Researcher: A tyrosine on a helix, in a site that also offers leucines, isoleucines and a few charges, catches my eye in this target, a DUF493 domain-containing protein from a Bdellovibrionales bacterium.

The target sequence is: MSEEDSANIERLKALLESNHDFPTKYMFKFIVPQTKEREVKNIFPYENVRMNFSKRGKYISITVELLMESSEAVLEVYKAAQSIEGLIAL

The starting binder, a nanobody, is: QVQLAESGGGLVQPGGSLRLSCSASGGFDNIDSVGWYRQAPGKQRELVASINTGILGRTNYADSVKGRFTISRDNVEKRVYLEMNNLKPEDTAVYYCNALKGLTDYWGQGTQVTVSS

Modeller: That tyrosine is the target's Y78. Numbering runs sequentially along each chain, with no antibody scheme. All structures and binding effects here come from computation, not measurement. Each round is compared with the reference, the best design so far. For now that is the starting nanobody, which has no reliable placement on the target.

Researcher: Do R58Y in the binder's CDR2 loop and D105T in CDR3 leave the target bound more firmly?

Modeller: No, less firmly, by prediction. Both substitutions remove a charge, but neither design settles into a credible complex, so no contact explains the loss.

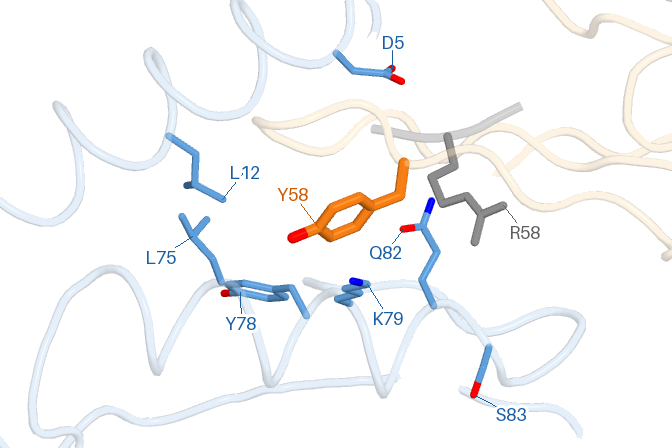
R58Y near target D5, Y78 and Q82, with the old side chain gray, the new one orange and the target's residues blue. Each close-up shows one of several predicted models, with close polar atoms joined by dashes; only those that persist from model to model count as bonds in the text.

Researcher: Judge L103R with T104A, both in CDR3. Does binding drop?

Modeller: Yes, predicted binding drops. A hydrophobic leucine becomes positively charged and its neighbor loses a hydroxyl. The binder's position remains uncertain, so I can blame neither.

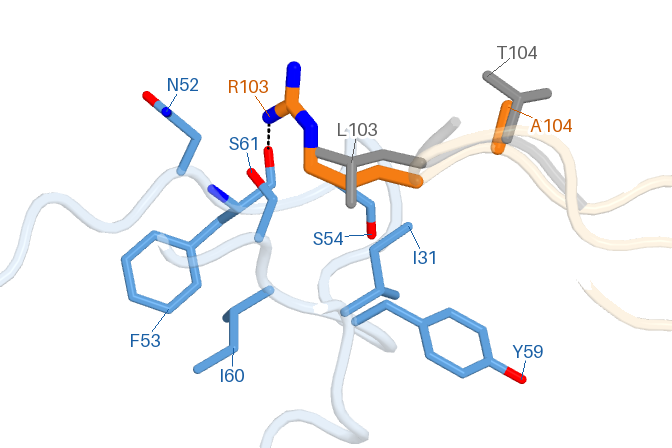
L103R and T104A, with target I31, F53 and Y59.

Researcher: Is L103D alone an improvement on the reference?

Modeller: No, it's a predicted step backward. This isolates the exchange of leucine for a short, negative side chain. The position may prefer a nonpolar group, though there is no dependable geometry to confirm it.

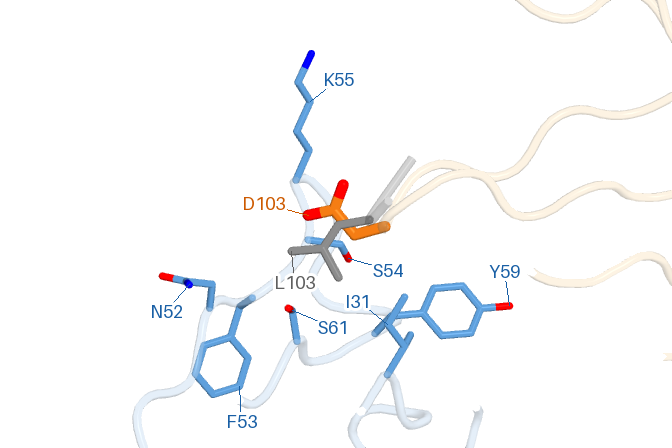
L103D, with target I31, F53 and K55.

Researcher: After L103F with D105T, does the binder hold the target more or less avidly?

Modeller: Less avidly, the predictions suggest. Phenylalanine keeps binder position 103 hydrophobic while adding a ring, but the placement is still unresolved and either substitution could be responsible. The starting design remains the reference.

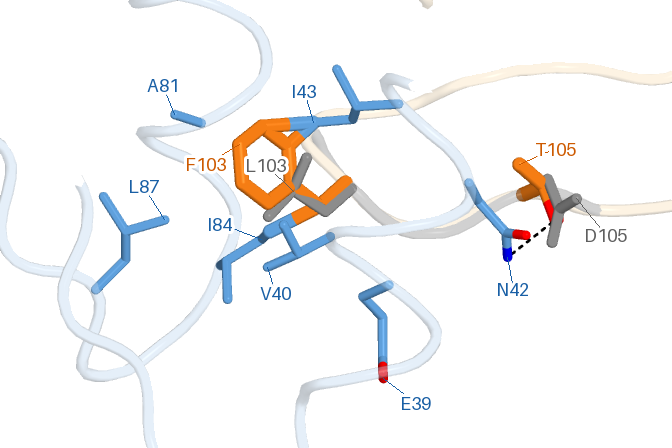
L103F and D105T, with the old binder laid onto the new pose and target V40, I43 and L87 drawn.

Researcher: With G57T in CDR2 and L103I in CDR3, does the binder become less sticky?

Modeller: No, it is predicted to become stickier, and both are carried forward. A well-defined complex now appears. Binder I103 rests against target I31, F53, S54, Y59 and S61, mostly strand residues, while the backbone of T57 hydrogen-bonds to the target's helical N8. Isoleucine's branched shape may suit that strand surface, and threonine may restrain a loop that glycine leaves flexible, but the credit can't be divided.

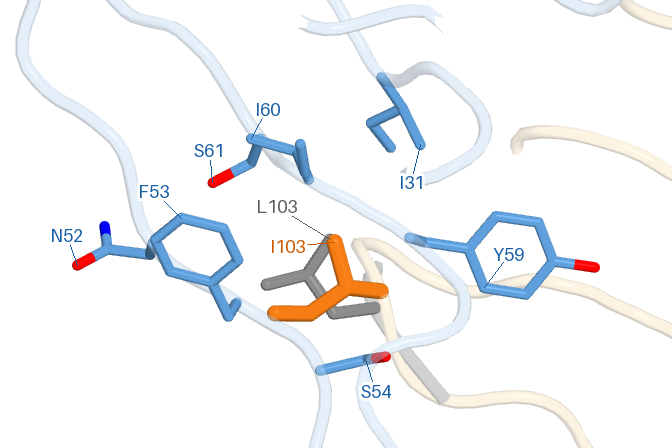
L103I, with target I31, F53, S54, Y59 and S61.

Researcher: If R58S and G102V are made, does binding suffer?

Modeller: Yes, modelled binding suffers, and the placement becomes uncertain again. In the reference, binder R58 forms a salt bridge with target D5 and a hydrogen bond to the backbone of Q82, while G102 only grazes target I31. Serine lacks arginine's charge and reach, a plausible cost, though valine may also disturb CDR3.

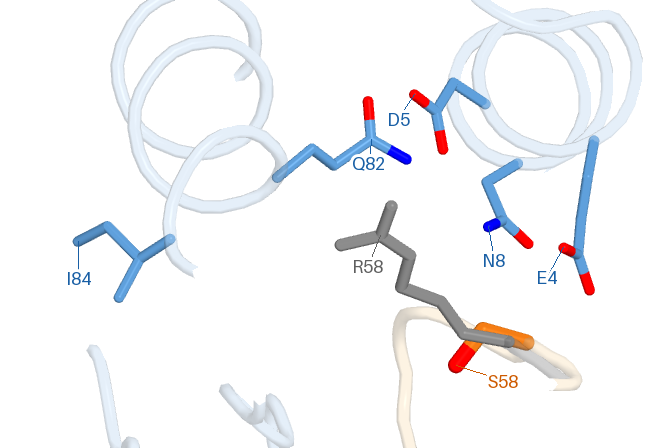
R58S, with target E4, D5, N8 and Q82.

Researcher: Do I55V in CDR2 and G102T in CDR3 give a firmer hold than the reference has?

Modeller: No, the predicted hold is weaker, with no trustworthy complex. Binder I55 normally nestles against target L12, Y78, A89 and L90, and shares a main-chain hydrogen bond with A89. Valine shortens that side chain, while threonine puts a branched group where G102 brushes target I31. The pair doesn't reveal which matters.

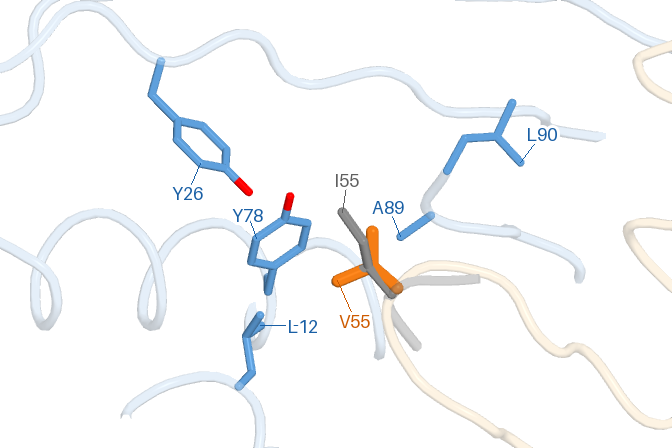
I55V, with target L12, Y26, Y78, A89 and L90.

Researcher: Consider T104E with D105E in CDR3. Does binding fall?

Modeller: No, it climbs in the predictions, and both join the reference. Binder D105 only skims target K58 and Y59, whereas E105 forms a salt bridge with K58 and both hydrogen-bonds to and lies against Y59. Glutamate's extra methylene probably supplies the reach. E104 makes faint contact with target S54, where T104 has no lasting partner, and I103 adds target I60. The contacts point toward E105, although it isn't tested alone.

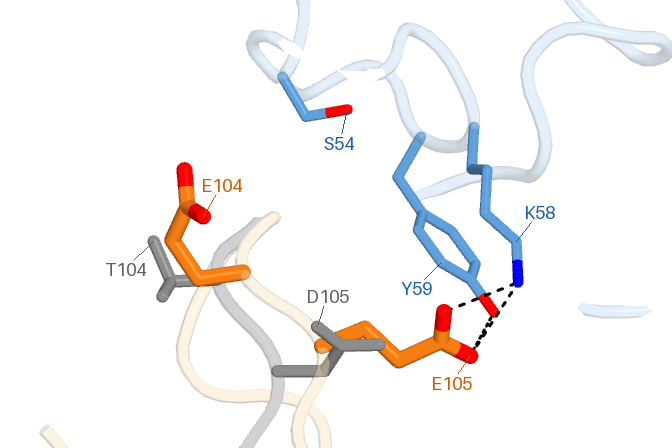
D105E and T104E, with target S54, K58 and Y59.

Researcher: Is G102W with I103Y an improvement?

Modeller: No, the models make it a step backward. Binder W102 spreads over target K29, I31, S61 and L90, but Y103 gives up isoleucine's contacts with I31, Y59 and I60 while adding N52. In CDR2, R58 comes against target E4 and T59 loses its hydrogen bond to it. The two rings may displace a better fit, so covering more surface needn't help.

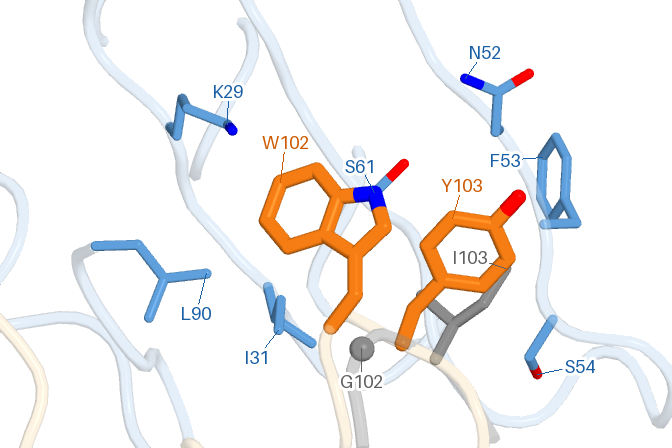
I103Y and G102W, with target K29, I31, N52, F53 and L90.

Researcher: After G102D alone, is binding more or less avid?

Modeller: Apparently neither; predicted binding is about unchanged, and the reference stays. The aspartate only brushes target K29, I31 and S61, with no salt bridge to the lysine, and binder T59 loses its hydrogen bond to target E4. Evidently position 102 can do without glycine.

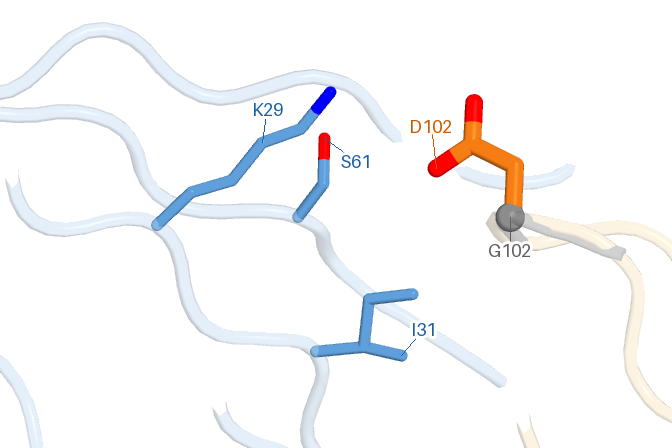
G102D, with target K29, I31 and S61.

Researcher: With G54P in CDR2, is the binder less sticky?

Modeller: Yes, it is expected to be less sticky. Binder G54 hardly meets target A89, while proline presses against I88 and L90. However, binder E105 stops resting on target Y59. The new contacts don't explain the loss; perhaps this stretch, just before I55, needs glycine's backbone freedom.

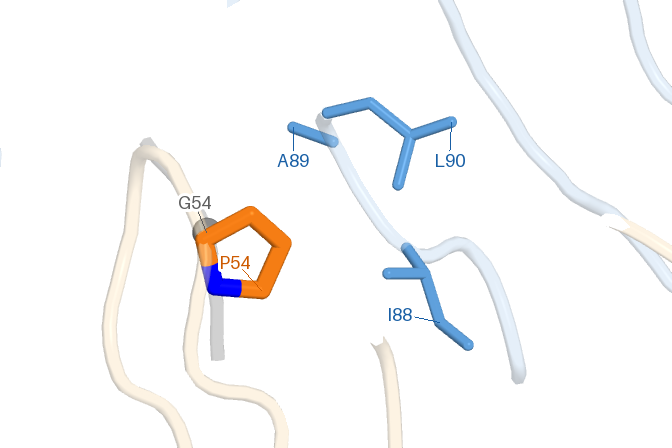
G54P, with target I88, A89 and L90.

Researcher: Does binding suffer with G54E and E104V?

Modeller: Yes, predicted binding suffers badly, and the complex loses its definition. The original binder residues touch target A89 and S54 only lightly. Glutamate would bring bulk and charge beside a hydrophobic target loop. That fits a preference for glycine at 54, as the proline result does, but E104V may contribute.

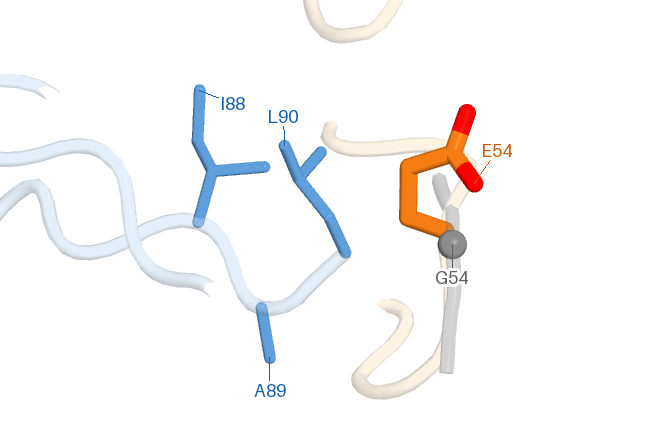
G54E, with target I88, A89 and L90.

Researcher: Do N30D in CDR1 and I55L in CDR2 leave the target held more firmly?

Modeller: Yes, more firmly in the models, and both are kept. Binder L55 retains isoleucine's contacts with target L12, Y78 and L90 and the main-chain bond to A89. It also lies against A89, and its backbone hydrogen-bonds to R11, though binder E105 eases off target Y59. Leucine's branching may seat the loop better. Position 30 has no persistent target partner either way, but an indirect effect remains possible.

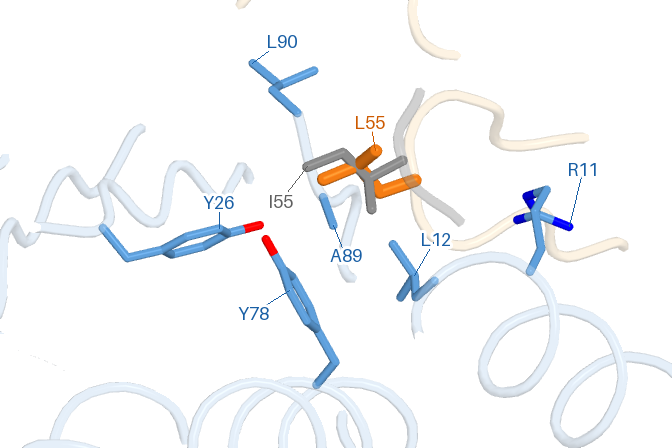
I55L, with target R11, L12, Y78, A89 and L90.

Researcher: Judge D32P in CDR1. Does binding drop?

Modeller: No, computed binding climbs, and P32 enters the reference. Both aspartate and proline sit against target I88 and L90, but binder S33 now meets I88 too, and E105 rests on target Y59 again. I infer that a rigid, nonpolar ring suits those hydrophobic side chains better than a carboxylate, which prefers water.

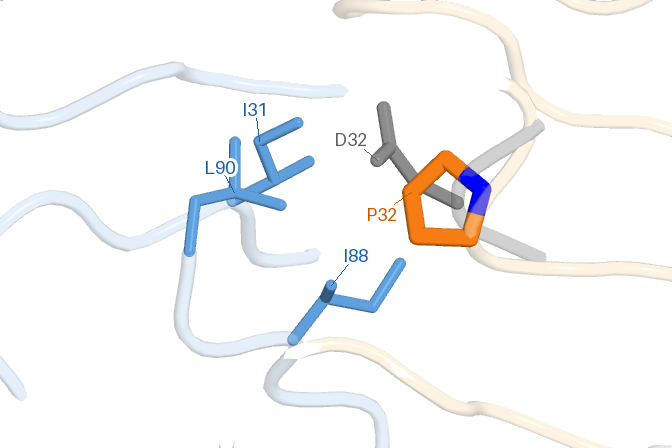
D32P, with target I31, I88 and L90.

Researcher: Is L56F with T57N, both in CDR2, an improvement?

Modeller: No, it's predicted to be a step backward. Binder F56 keeps leucine's contacts with target N8, Y78, Q82 and A89 and adds I9 and L12, while N57 preserves the backbone bond to N8. The contacts don't account for the decline. The ring could be crowding the helices, or asparagine could shift the loop.

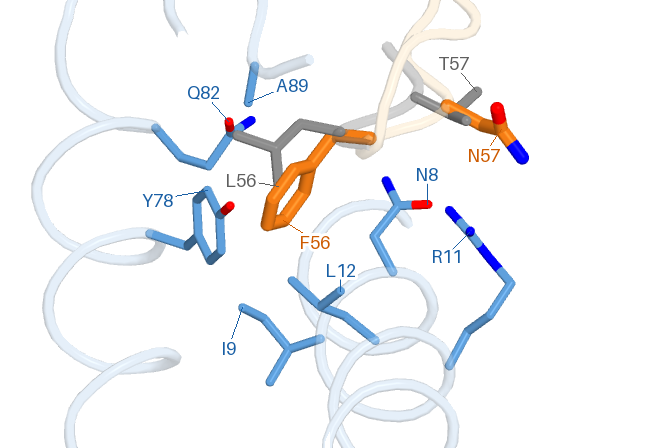
L56F and T57N, with target N8, I9, L12, Y78 and Q82.

Researcher: After T57R with G102D, is the target bound more or less avidly?

Modeller: More avidly, the predictions indicate, so both are carried forward. Binder R57 keeps the backbone bond to target N8 and lies along R11, despite their like charges; arginines can stack against each other. Binder L56 gains target A81, while D102, like glycine, only grazes I31. G102D alone is neutral in an earlier reference, which suggests that arginine matters more, without proving it here.

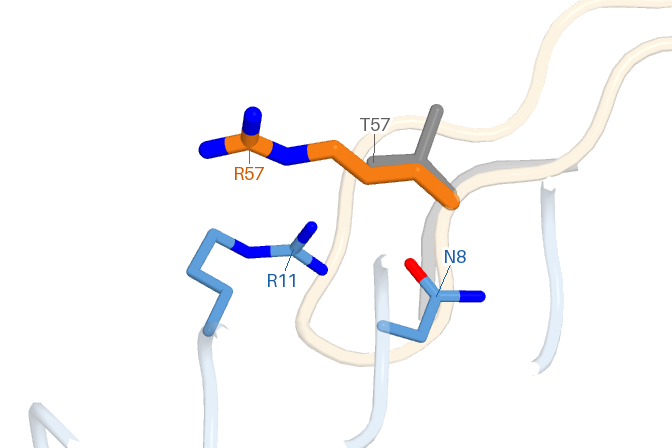
T57R, with target N8 and R11.

Researcher: With L55F and L56D, does the binder become less sticky?

Modeller: Yes, far less sticky by prediction. Binder F55 still touches target L12 and Y78, but loses A89, L90 and the backbone bonds to R11 and A89. D56 trades leucine's broad contact around Y78 for a hydrogen bond to Q82. Binder R58 comes against target Q82, but R57 loses its bond to N8 and P32 leaves I88. Extra bulk and a charge in this hydrophobic area probably unseat CDR2, in unknown shares.

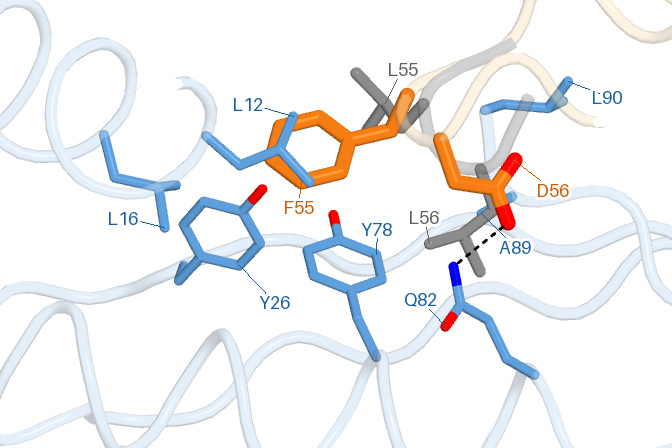
L55F and L56D, with target L12, Y78, Q82, A89 and L90.

Researcher: If K101L is made in CDR3, does binding suffer?

Modeller: No, it is expected to hold about steady, and the reference keeps K101. Neither side chain engages the target consistently. Binder I103 gains contact with target I60 while E104 slips off S54 and K55, shifts that may offset each other.

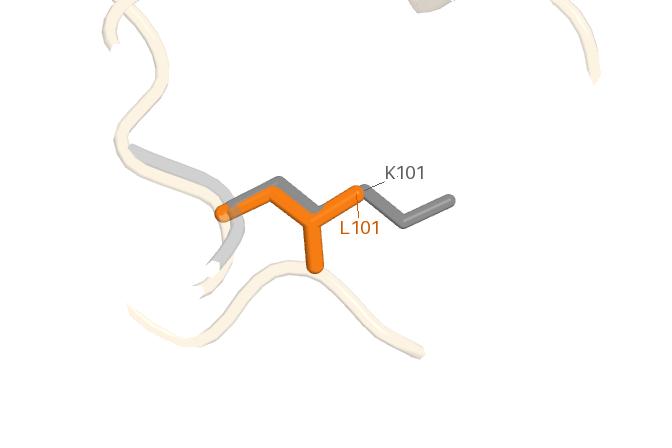
K101L, with no target residue close enough to be drawn.

Researcher: Do N52S and L55T in CDR2 leave the target bound more firmly?

Modeller: No, about as firmly in the models, so neither is adopted. Binder S52 rests on target I88, where asparagine only skims L87 and I88. T55 keeps both backbone bonds and the contacts with L12, Y78 and A89, but replaces packing against L90 with a hydrogen bond to its backbone. Binder R58 trades its salt bridge with target D5 for a bond to the backbone of L87, while P32 loses I88 and L56 loses A81. New polar bonds may make up for the lost contacts.

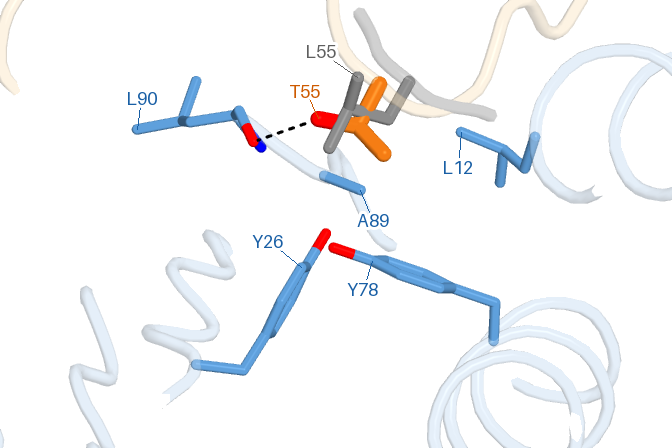
L55T, with target L12, Y26, Y78, A89 and L90.

Researcher: Which design comes out best overall?

Modeller: The reference established by T57R with G102D. Relative to the start, it carries N30D, D32P, I55L, G57R, G102D, L103I, T104E and D105E. It is predicted to bind far better, with a confidently modelled interface.

Its sequence is: QVQLAESGGGLVQPGGSLRLSCSASGGFDDIPSVGWYRQAPGKQRELVASINTGLLRRTNYADSVKGRFTISRDNVEKRVYLEMNNLKPEDTAVYYCNALKDIEEYWGQGTQVTVSS

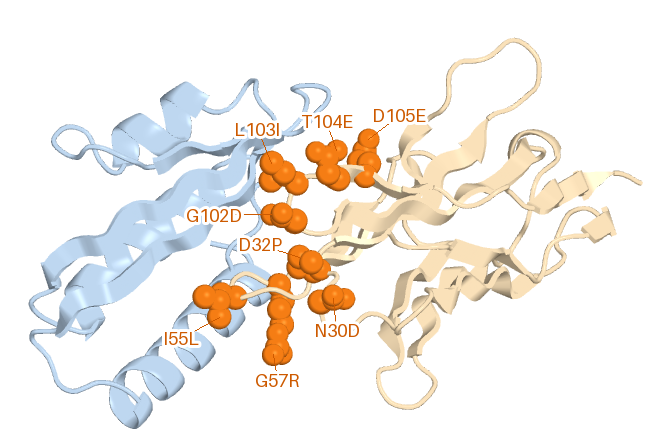
The whole final complex, with the target pale blue, the binder pale orange and side chains that differ from the start as orange spheres.

Researcher: What does this target want from a binder?

Modeller: Around target Y78, the predictions favor leucines at binder 55 and 56, with the backbone of 55 bonded to target R11 and A89. Threonine at 55 is tolerated alongside S52. Next come binder R57 against target R11, R58 bridging to D5, and T59 hydrogen-bonding to E4. In CDR1, proline at 32 suits target I88 and L90.

In CDR3, they favor isoleucine at 103 on the strand surface around target I31 and F53, and glutamates at 104 and 105, the first beside target S54 and K55, the second reaching K58 and Y59. Binder 101 accepts lysine or leucine, and 102 glycine or aspartate.

They argue for keeping glycine at binder 54 and avoiding charge at 56 or 103. Aromatic rings at 55, 56, 102 and 103 also appear only in designs predicted to bind less well. Most of those warnings rest on paired substitutions, but together they favor compact hydrophobic side chains and intact backbone hydrogen bonds over added bulk.